The target is a DNA-binding HxlR family transcriptional regulator from Mucilaginibacter.

Target sequence: MKIIGNRTASCNQNDLALQDTIYIISSKWKLRIIKSICVGNIRFTEIEKSLTGITKRTLSKELKELEINQLVTRNAYPDQPSKAEYKLASYAKTMIPMINEMVRWGIEHRQMIIKRQKTA

Starting binder sequence: DDYTDAELEAMAFALAFQLAFQPEEDVFQEFVKAGGEYDQVDEYLRENASDPEFERLFREYFRVLGELKRRRAQ

Structure prediction before any mutation:
Amino acid sequence: MKIIGNRTASCNQNDLALQDTIYIISSKWKLRIIKSICVGNIRFTEIEKSLTGITKRTLSKELKELEINQLVTRNAYPDQPSKAEYKLASYAKTMIPMINEMVRWGIEHRQMIIKRQKTA
Amino acid sequence: DDYTDAELEAMAFALAFQLAFQPEEDVFQEFVKAGGEYDQVDEYLRENASDPEFERLFREYFRVLGELKRRRAQ
């Protein structure tokens, strides 16, 4: 694995970057958590209630991973962890072009598959 | 009719994500908290918003949610 910060990075850096992206976008919960925060669920219990079937343990783990990845910020006093508020980090905005393109491509791809089946 | 429910949900997510970073995002959050629906959108935006891009995204988001709601009520 090559270290990015000293200009010795190579083609393997691109493979690791793609793997990191796939880790975020293919998660069962991460994008759904982001959506919940987008619509104003800022407390743990609000987010939990918005996501049918998630456990508290899973939500806690997922929020921590999103925080480590700079996609979510957590604000709380150390002695009141149940009062934590979650917000999208400004860095999460950088995902918007990727998400838009994924949706556009997925819709067009599905329409292509359906059209080919109808003409066969 | 052309989009699946999963596609509509993905479109709604992409729109909500964009709305969350608009300068008028508090206007969006207030409407969501109030339980606002598509038939109330034009009046609400006229009274509370001014940015054309925000208004375009806002209308589209609630149009998609309204369609999902209609499909799930059938």
């Amino acid at each position: 694995m090559k270290i990015i910060g000293n200009r010795t990075a190579s083609c393997n850096q691109n493979d690791l970057a793609l793997q990191d992206t796939i880790y975020i976008i293919s998660s069962k919960w991460k994008l759904r958590i982001i959506k919940s925060i987008c619509v104003g669920n800022i407390r743990f219990t609000e987010i939990e209630k918005s996501l049918t079937g998630i456990t508290k343990r899973t939500l806690s783990k997922e929020l921590k991973e999103l925080e480590i990845n700079q996609l979510v910020t957590r604000n709380a006093y150390p002695d009141q962890p149940s009062k934590a508020e979650y917000k999208l980090a400004s860095y999460a905005k950088t995902m918007i072009p990727m998400i838009n393109e994924m949706v556009r491509w997925g819709i067009e791809h599905r329409q292509m598959i359906i059209k080919r089946q109808k003409t066969a | 009719d052309d989009y699946t429910d999963a596609e509509l949900e993905a479109m709604a997510f992409a729109l909500a994500f964009q709305l969350a970073f608009q300068p008028e995002e508090d206007v969006f959050q207030e409407f969501v908290k109030a339980g606002g629906e598509y038939d109330q959108v034009d009046e609400y935006l006229r009274e509370n918003a001014s940015d054309p891009e925000f208004e375009r995204l806002f209308r589209e988001y609630f149009r998609v949610l309204g369609e999902l709601k209609r499909r799930r009520a059938q």

All structures and binding effects described here are computed, and none has been measured.

The first design edits the binder's Asp2 to Leu and Phe28 to Ile. Asp2, in the opening loop, only grazes target Arg110, while Phe28, in helix 2, rests on target Val39. Of the two, the starting binder and this variant, the starting binder is predicted to bind better. It remains the parent, the best design so far and the one that receives new edits. Leu2 merely brushes target Gln111, Ile28 finds no lasting partner, and binder Ala20 and Gln29 lose contacts with target Cys38. Removing the ring may loosen this patch, though the edits are not tested separately.

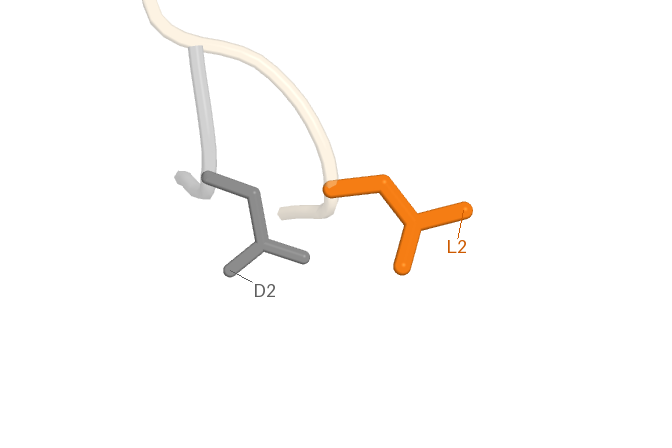
Asp2 to Leu, with the old side chain in gray and the new in orange; target residues, blue in other close-ups, are too distant to be drawn. Throughout, dashed lines are the polar contacts of just the one model drawn; a bond that most other predictions lack is treated as absent in the text.

Next comes Gln18 to Tyr, in the binder's helix 1. Gln18 lies against target Ile96 and hydrogen-bonds to target Asn100. The modelled interface after this edit is plausibly far less stable, and the parent stays. Tyr18 loses the hydrogen bond and hardly reaches Ile96. A slim, flexible amide can apparently satisfy both neighbors where a rigid ring cannot.

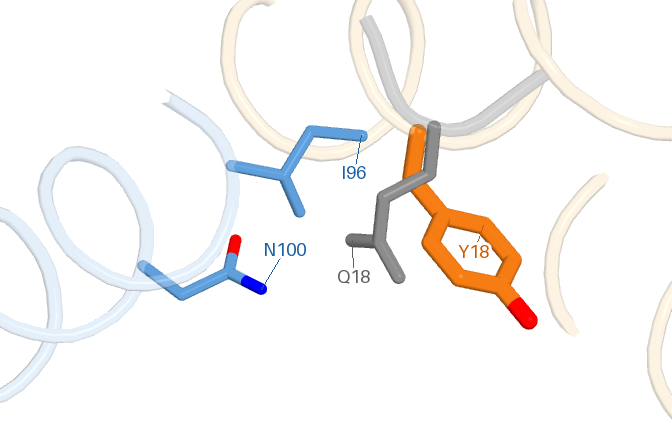
Gln18 to Tyr, with target Ile96 and Asn100.

Now take Ala12 to Asp, at a helix 1 position in faint contact with target Lys35. If the binder is edited this way, it is predicted to bind more strongly, so this design becomes the parent. Asp12 forms a salt bridge with Lys35, and binder Ala16 and Tyr61 settle against the same lysine. The likely gain is a negative partner for a positive charge, which may also steady the lysine's long side chain for packing.

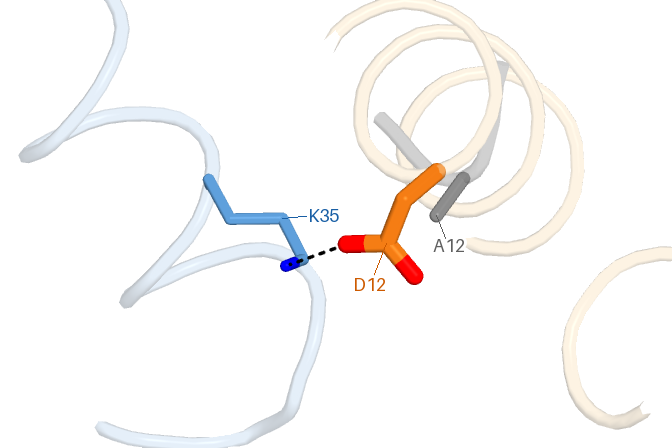
Ala12 to Asp, beside target Lys35.

The next design pairs Phe17 to Leu with Lys33 to Gln. Phe17, in helix 1, sits among the target's hydrophobic Ile34, Cys38, Leu88, Ala92, Met95, Ile96 and Ile99; Lys33, in helix 2, has no stable contact. With these edits, the binder is expected to bind more tightly, and both are carried forward. Leu17 keeps only target Cys38 and Ile96, while Gln33 lies on target Gly40 and hydrogen-bonds to the target's Val39 backbone and Asn41. The new polar bonds may supply the gain, or leucine may fit with less strain; the pair cannot tell us which.

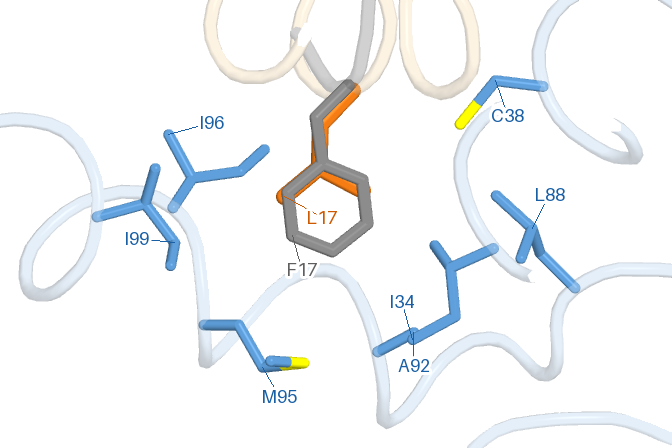
Phe17 to Leu, among target Ile34, Cys38, Leu88, Ala92, Met95, Ile96 and Ile99.

The same positions now change again, Leu17 to Tyr and Gln33 to Met. In the parent, Leu17 touches target Cys38 and Ile96, and Gln33 engages the target from Val39 to Asn41. Of the two designs, the parent is by far the better predicted binder and is retained. Tyr17 reaches much of the hydrophobic patch and bonds to the backbone of target Ala92, but binder Gln18 comes off target Ile96. Met33 touches target Gly40 and Asn41 without hydrogen bonding. Crowding at 17 and the missing amide at 33 are both possible causes.

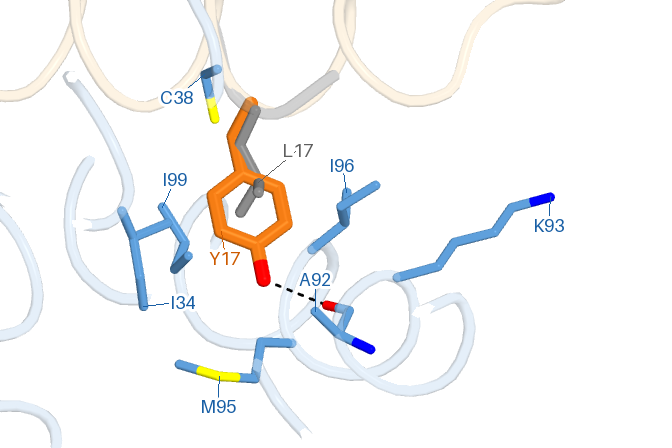
Leu17 to Tyr, with target residues including Ile34, Cys38, Ala92, Ile96 and Ile99.

Consider Asp1 to Met, at the binder's N-terminus, where the aspartate holds no lasting contact with the target. The computed interface is plausibly as stable as before, and the parent is unchanged. Met1 is equally unattached, which probably explains why exchanging a charge for a hydrophobic group matters so little.

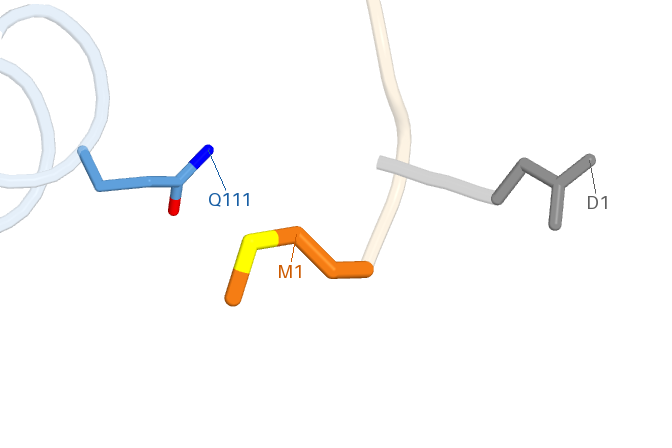
Asp1 to Met, with target Gln111 and the old binder laid onto the new pose.

Another design combines Phe21 to Leu with Gln29 to Ser. Phe21, in helix 1, nestles among target Leu88, Ser90, Ala92, Lys93 and Ile96. Gln29, in helix 2, bonds to the backbone of target Cys38 and lies across target Val39 and Gly40. So edited, the binder is predicted to bind much less strongly, and neither edit is kept. Leu21 retains only Leu88 and Lys93, Ser29 scarcely reaches the target, and binder Gln18 loses its bond to target Asn100. Both replacements seem too small for their sites.

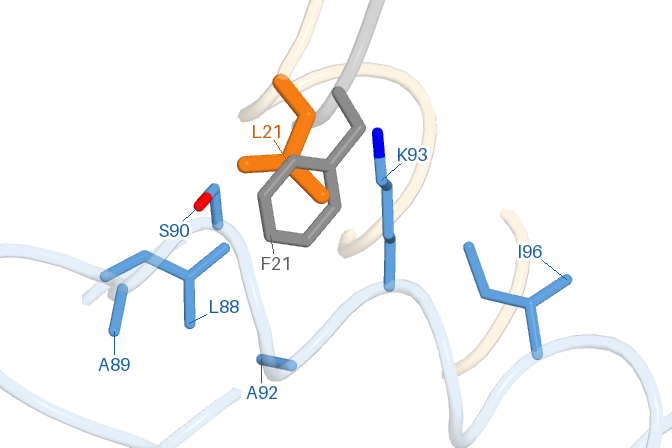
Phe21 to Leu, with target Leu88, Ala89, Ser90, Ala92, Lys93 and Ile96.

Asp1 to Met now returns alongside Leu65 to Glu, in the binder's helix 4. Neither old residue touches the target consistently. With this pair, the binder is expected to bind more tightly, and both edits enter the parent. Met1 stays free, whereas Glu65 forms a salt bridge with target Lys35. Because Asp1 to Met alone makes no clear difference, the added charge pairing is the likely source of the gain.

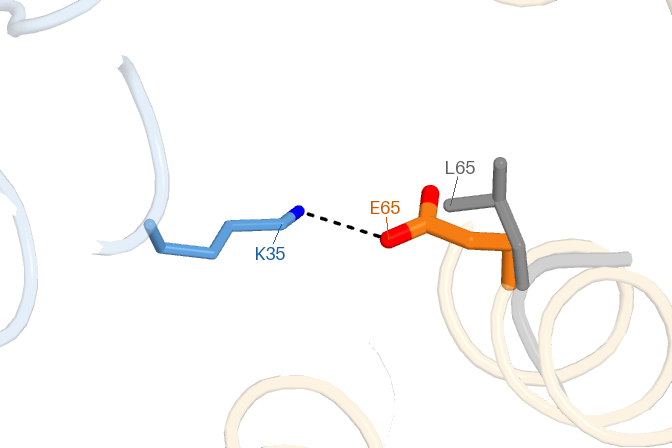
Leu65 to Glu, beside target Lys35.

Next are Ala16 to Val in helix 1 and Val32 to Ile in helix 2. Ala16 rests on target Lys35, and Val32 on target Val39. Between parent and variant, the prediction favors the parent, which stays. Ile32 still meets Val39, and Val16 reaches target Cys38 as well as Lys35. However, binder Leu17 loses Cys38, and binder Tyr61 loses a hydrogen bond to Lys35. The added bulk may push neighboring side chains off the target.

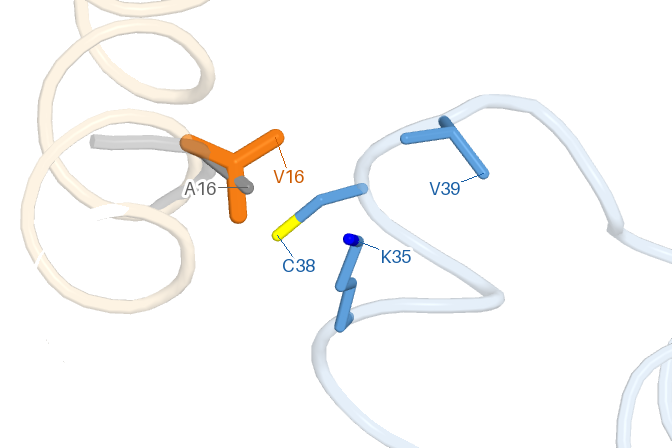
Ala16 to Val, with target Lys35, Cys38 and Val39.

The following design makes the edits Ala14 to Trp and Gln29 to Phe. Ala14 skims target Ile99, Asn100 and Val103, while Gln29 bonds to the target's Cys38 backbone and covers its Val39 and Gly40. The modelled interface is plausibly much less stable, so both edits are dropped. Trp14 presses into its neighbors and bonds to Asn100; Phe29 packs in place but cannot make the backbone bond. Meanwhile, binder Tyr3 and Glu7 leave target Ile107, and binder Thr4 leaves target Arg110. Large rings may gain local contact at the expense of the overall fit.

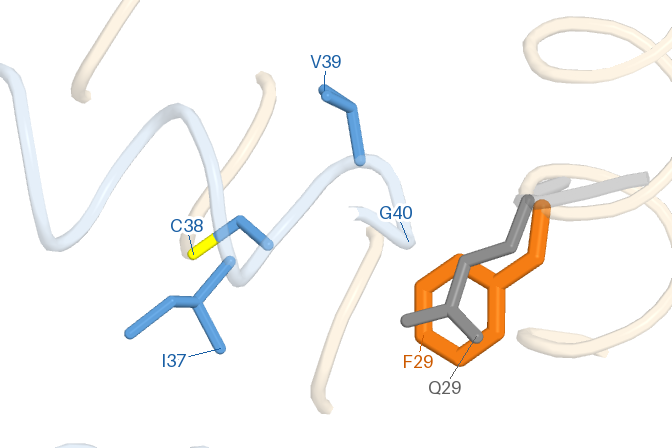
Gln29 to Phe, with target Ile37, Cys38, Val39 and Gly40.

Turn to the start of helix 1, with Glu7 to Gln and Met11 to Tyr. Glu7 leans on target Ile107, and Met11 lightly touches target Val103 and Ile107. If edited this way, the binder is predicted to bind less strongly, and the parent stands. Gln7 bonds to the backbone of target Gly106 and Tyr11 sits on Val103, but binder Ala16 loses target Lys35 and binder Gln18 its bond to target Asn100. The helix may shift, giving up more along its length than it gains at one end.

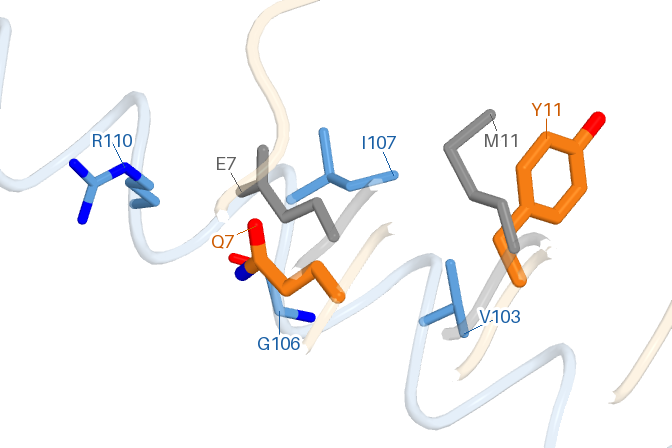
Glu7 to Gln and Met11 to Tyr, with target Val103, Gly106, Ile107 and Arg110.

Phe21 to Met is then paired with Gln29 to Tyr. In this parent, Phe21 contacts target Leu88, Ala92 and Lys93, and Gln29 spans target Cys38 to Gly40. Of the two designs, the better predicted binder is the parent, by a wide margin, and it is kept. Met21 misses Ala92, and Tyr29 preserves the packing without the hydrogen bond to the Cys38 backbone. A flexible chain probably substitutes poorly for the ring, as does a ring for the amide, though their shares of the loss are unknown.

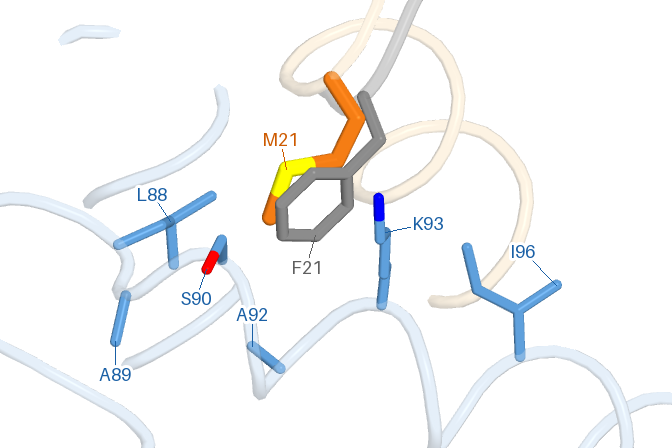
Phe21 to Met, with target residues including Leu88, Ala92 and Lys93.

Now consider Tyr3 to Met with Phe21 to Glu. Tyr3, in the binder's opening loop, lies on target Ile107, and Phe21 on target Leu88, Ala92 and Lys93. With these edits, the binder is expected to bind far less tightly, and neither goes forward. Met3 still reaches Ile107, but Glu21 keeps only Lys93 and shows no salt bridge to it. A nearby lysine seems insufficient to make this largely nonpolar site suit a carboxylate, although the edit at 3 may also contribute.

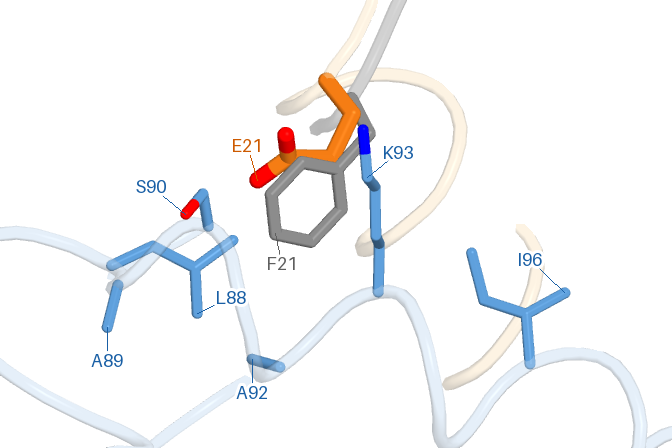
Phe21 to Glu, with target residues including Leu88, Ala92, Lys93 and Ile96.

The edit Asp12 to Ala restores the starting residue at a position that forms a salt bridge with target Lys35. The computed interface is plausibly about as stable as before, and the parent keeps Asp12. Ala12 only grazes the lysine, which also loses its packing with binder Ala16 and its hydrogen bond with binder Tyr61. Why does the aspartate help earlier and matter so little here? The binder now carries Glu65, and one acidic partner may be enough for Lys35.

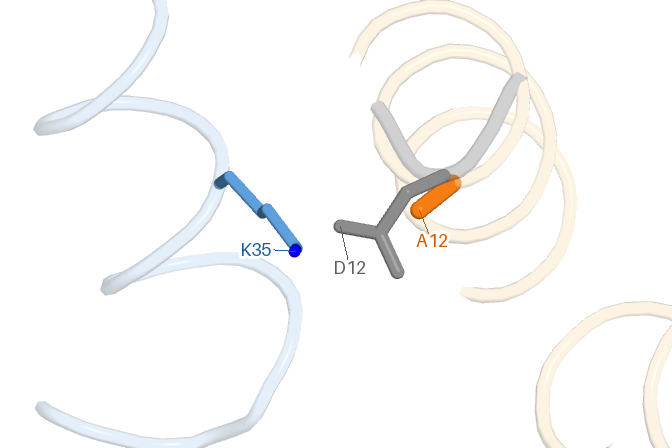
Asp12 to Ala, beside target Lys35.

Next is Val32 to Asn, where the binder's valine sits against target Val39. With this change, the binder is predicted to bind about as strongly, and Val32 stays in the parent. Asn32 maintains the Val39 contact, although binder Leu17 slips from target Cys38. The position appears to accept a polar side chain of similar size.

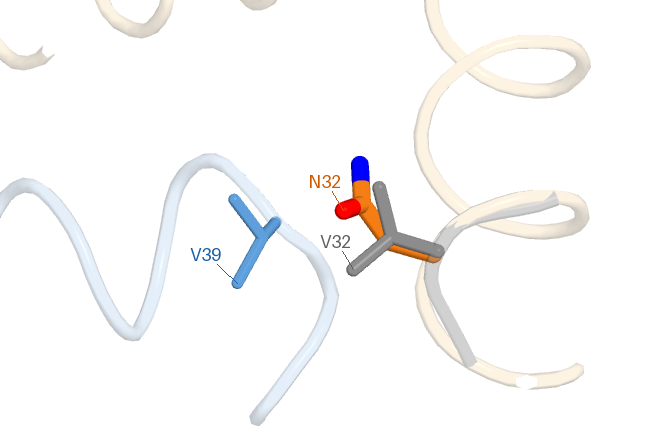
Val32 to Asn, beside target Val39.

Phe21 to Gln is made on its own, replacing the ring that meets target Leu88, Ala92 and Lys93. The binder is expected to bind much less tightly, so the parent is retained. Gln21 touches only Lys93, and along helix 1, Glu7 loses target Ile107, Leu17 loses target Met95, and Gln18 loses its bond to target Asn100. Here the effect belongs to position 21 alone. Together with the leucine, methionine and glutamate variants, it suggests that the ring helps seat the whole helix.

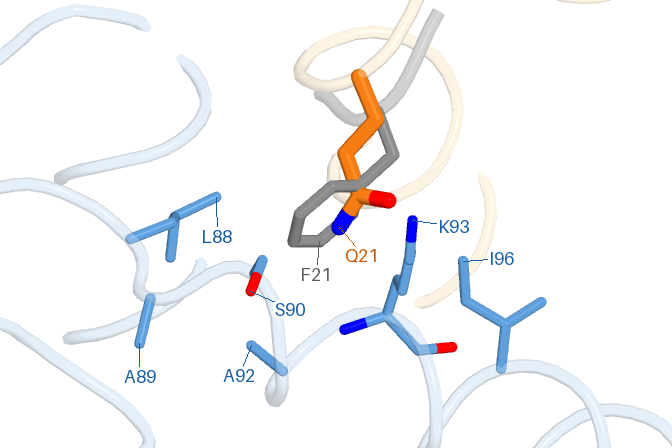
Phe21 to Gln, with target residues including Leu88, Ala92 and Lys93.

Also in helix 1, take Phe13 to Asp. Phe13 is surrounded by target Leu31, Ile34, Lys35 and Ile99. Of parent and variant, the parent is predicted to be much the better binder, and it stays. Asp13 touches only Lys35. The likely cost is the loss of hydrophobic packing, compounded by placing a charge against nonpolar side chains, where it is poorly solvated.

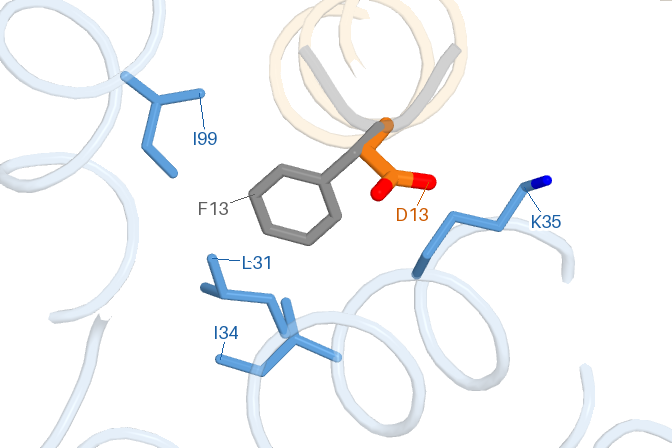
Phe13 to Asp, with target Leu31, Ile34, Lys35 and Ile99.

Another design joins Ala16 to Met with Val32 to Gln. The old residues lie against target Lys35 and Val39, respectively. The modelled interface is plausibly far less stable, and the edits are set aside. Both contacts persist and Met16 adds target Cys38, but binder Leu17 loses Cys38, binder Gln29 loses target Gly40, and binder Gln33 loses its bond to target Asn41. Since position 32 tolerates asparagine, crowding at 16 is the likelier cause, although the longer glutamine could play a part.

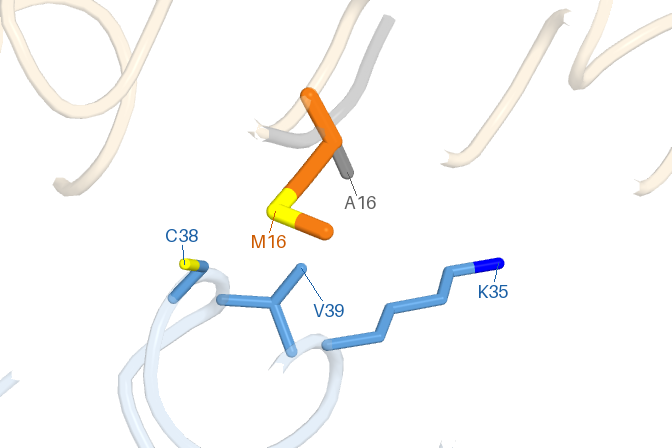
Ala16 to Met, with target Lys35, Cys38 and Val39.

Now take Ala16 to Leu with Phe28 to Trp. Ala16 contacts target Lys35, and Phe28 contacts target Val39. If the binder is edited this way, it is predicted to bind far less strongly, and the parent remains. The variant cannot be placed reliably on the target, so no contacts are available to explain the result. Excess bulk would be consistent with the other designs that enlarge position 16.

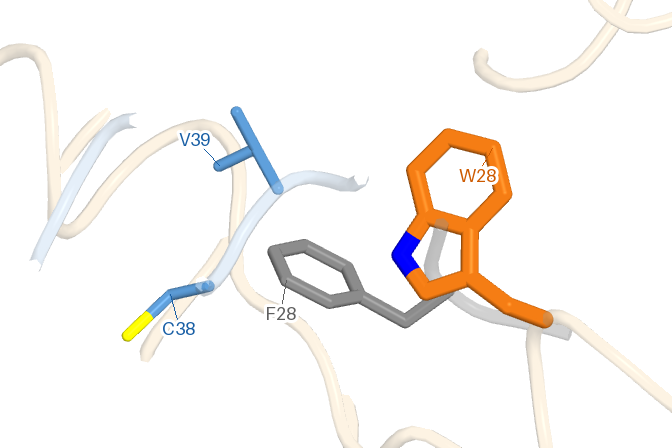
Phe28 to Trp, with target Cys38 and Val39 and the variant laid onto the parent's pose.

The best design overall carries Asp1 to Met, Ala12 to Asp, Phe17 to Leu, Lys33 to Gln and Leu65 to Glu. It is predicted to bind far better than the starting binder, and its interface is modelled with confidence.

Its sequence is: MDYTDAELEAMDFALALQLAFQPEEDVFQEFVQAGGEYDQVDEYLRENASDPEFERLFREYFRVEGELKRRRAQ

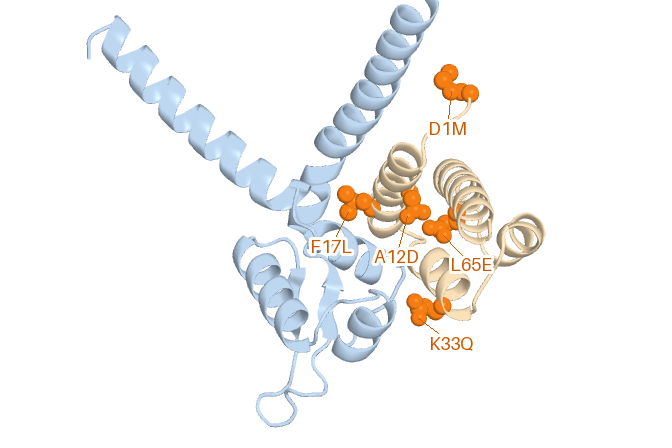
The whole final complex, with the target in pale blue, the binder in pale orange and the side chains that differ from the start as orange spheres.

Against this target, the predictions favor a binder whose helix 1 presents two aromatic anchors: Phe13 against target Leu31, Ile34 and Ile99, and Phe21 against target Leu88, Ala92 and Lys93. Between them, they favor Gln18, whose amide reaches target Asn100, a small alanine at 16, and a medium-sized hydrophobic leucine at 17. On helix 2, they favor Phe28 on target Val39, with glutamines at 29 and 33 to hydrogen-bond along target Cys38 to Asn41. The preferences at 16, 17, 28, 29 and 33 rest on paired edits and are less certain. Target Lys35 is best given an acidic partner from binder position 12 or 65, with little added by Asp12 once Glu65 is present. Binder position 1 tolerates methionine, and position 32 asparagine.

The predictions argue against trading either anchor for a polar or charged residue, enlarging position 16, or replacing the hydrogen-bonding glutamines with rings. They also caution against adding bulk simply to touch more of the target, since such local gains repeatedly come with lost contacts elsewhere.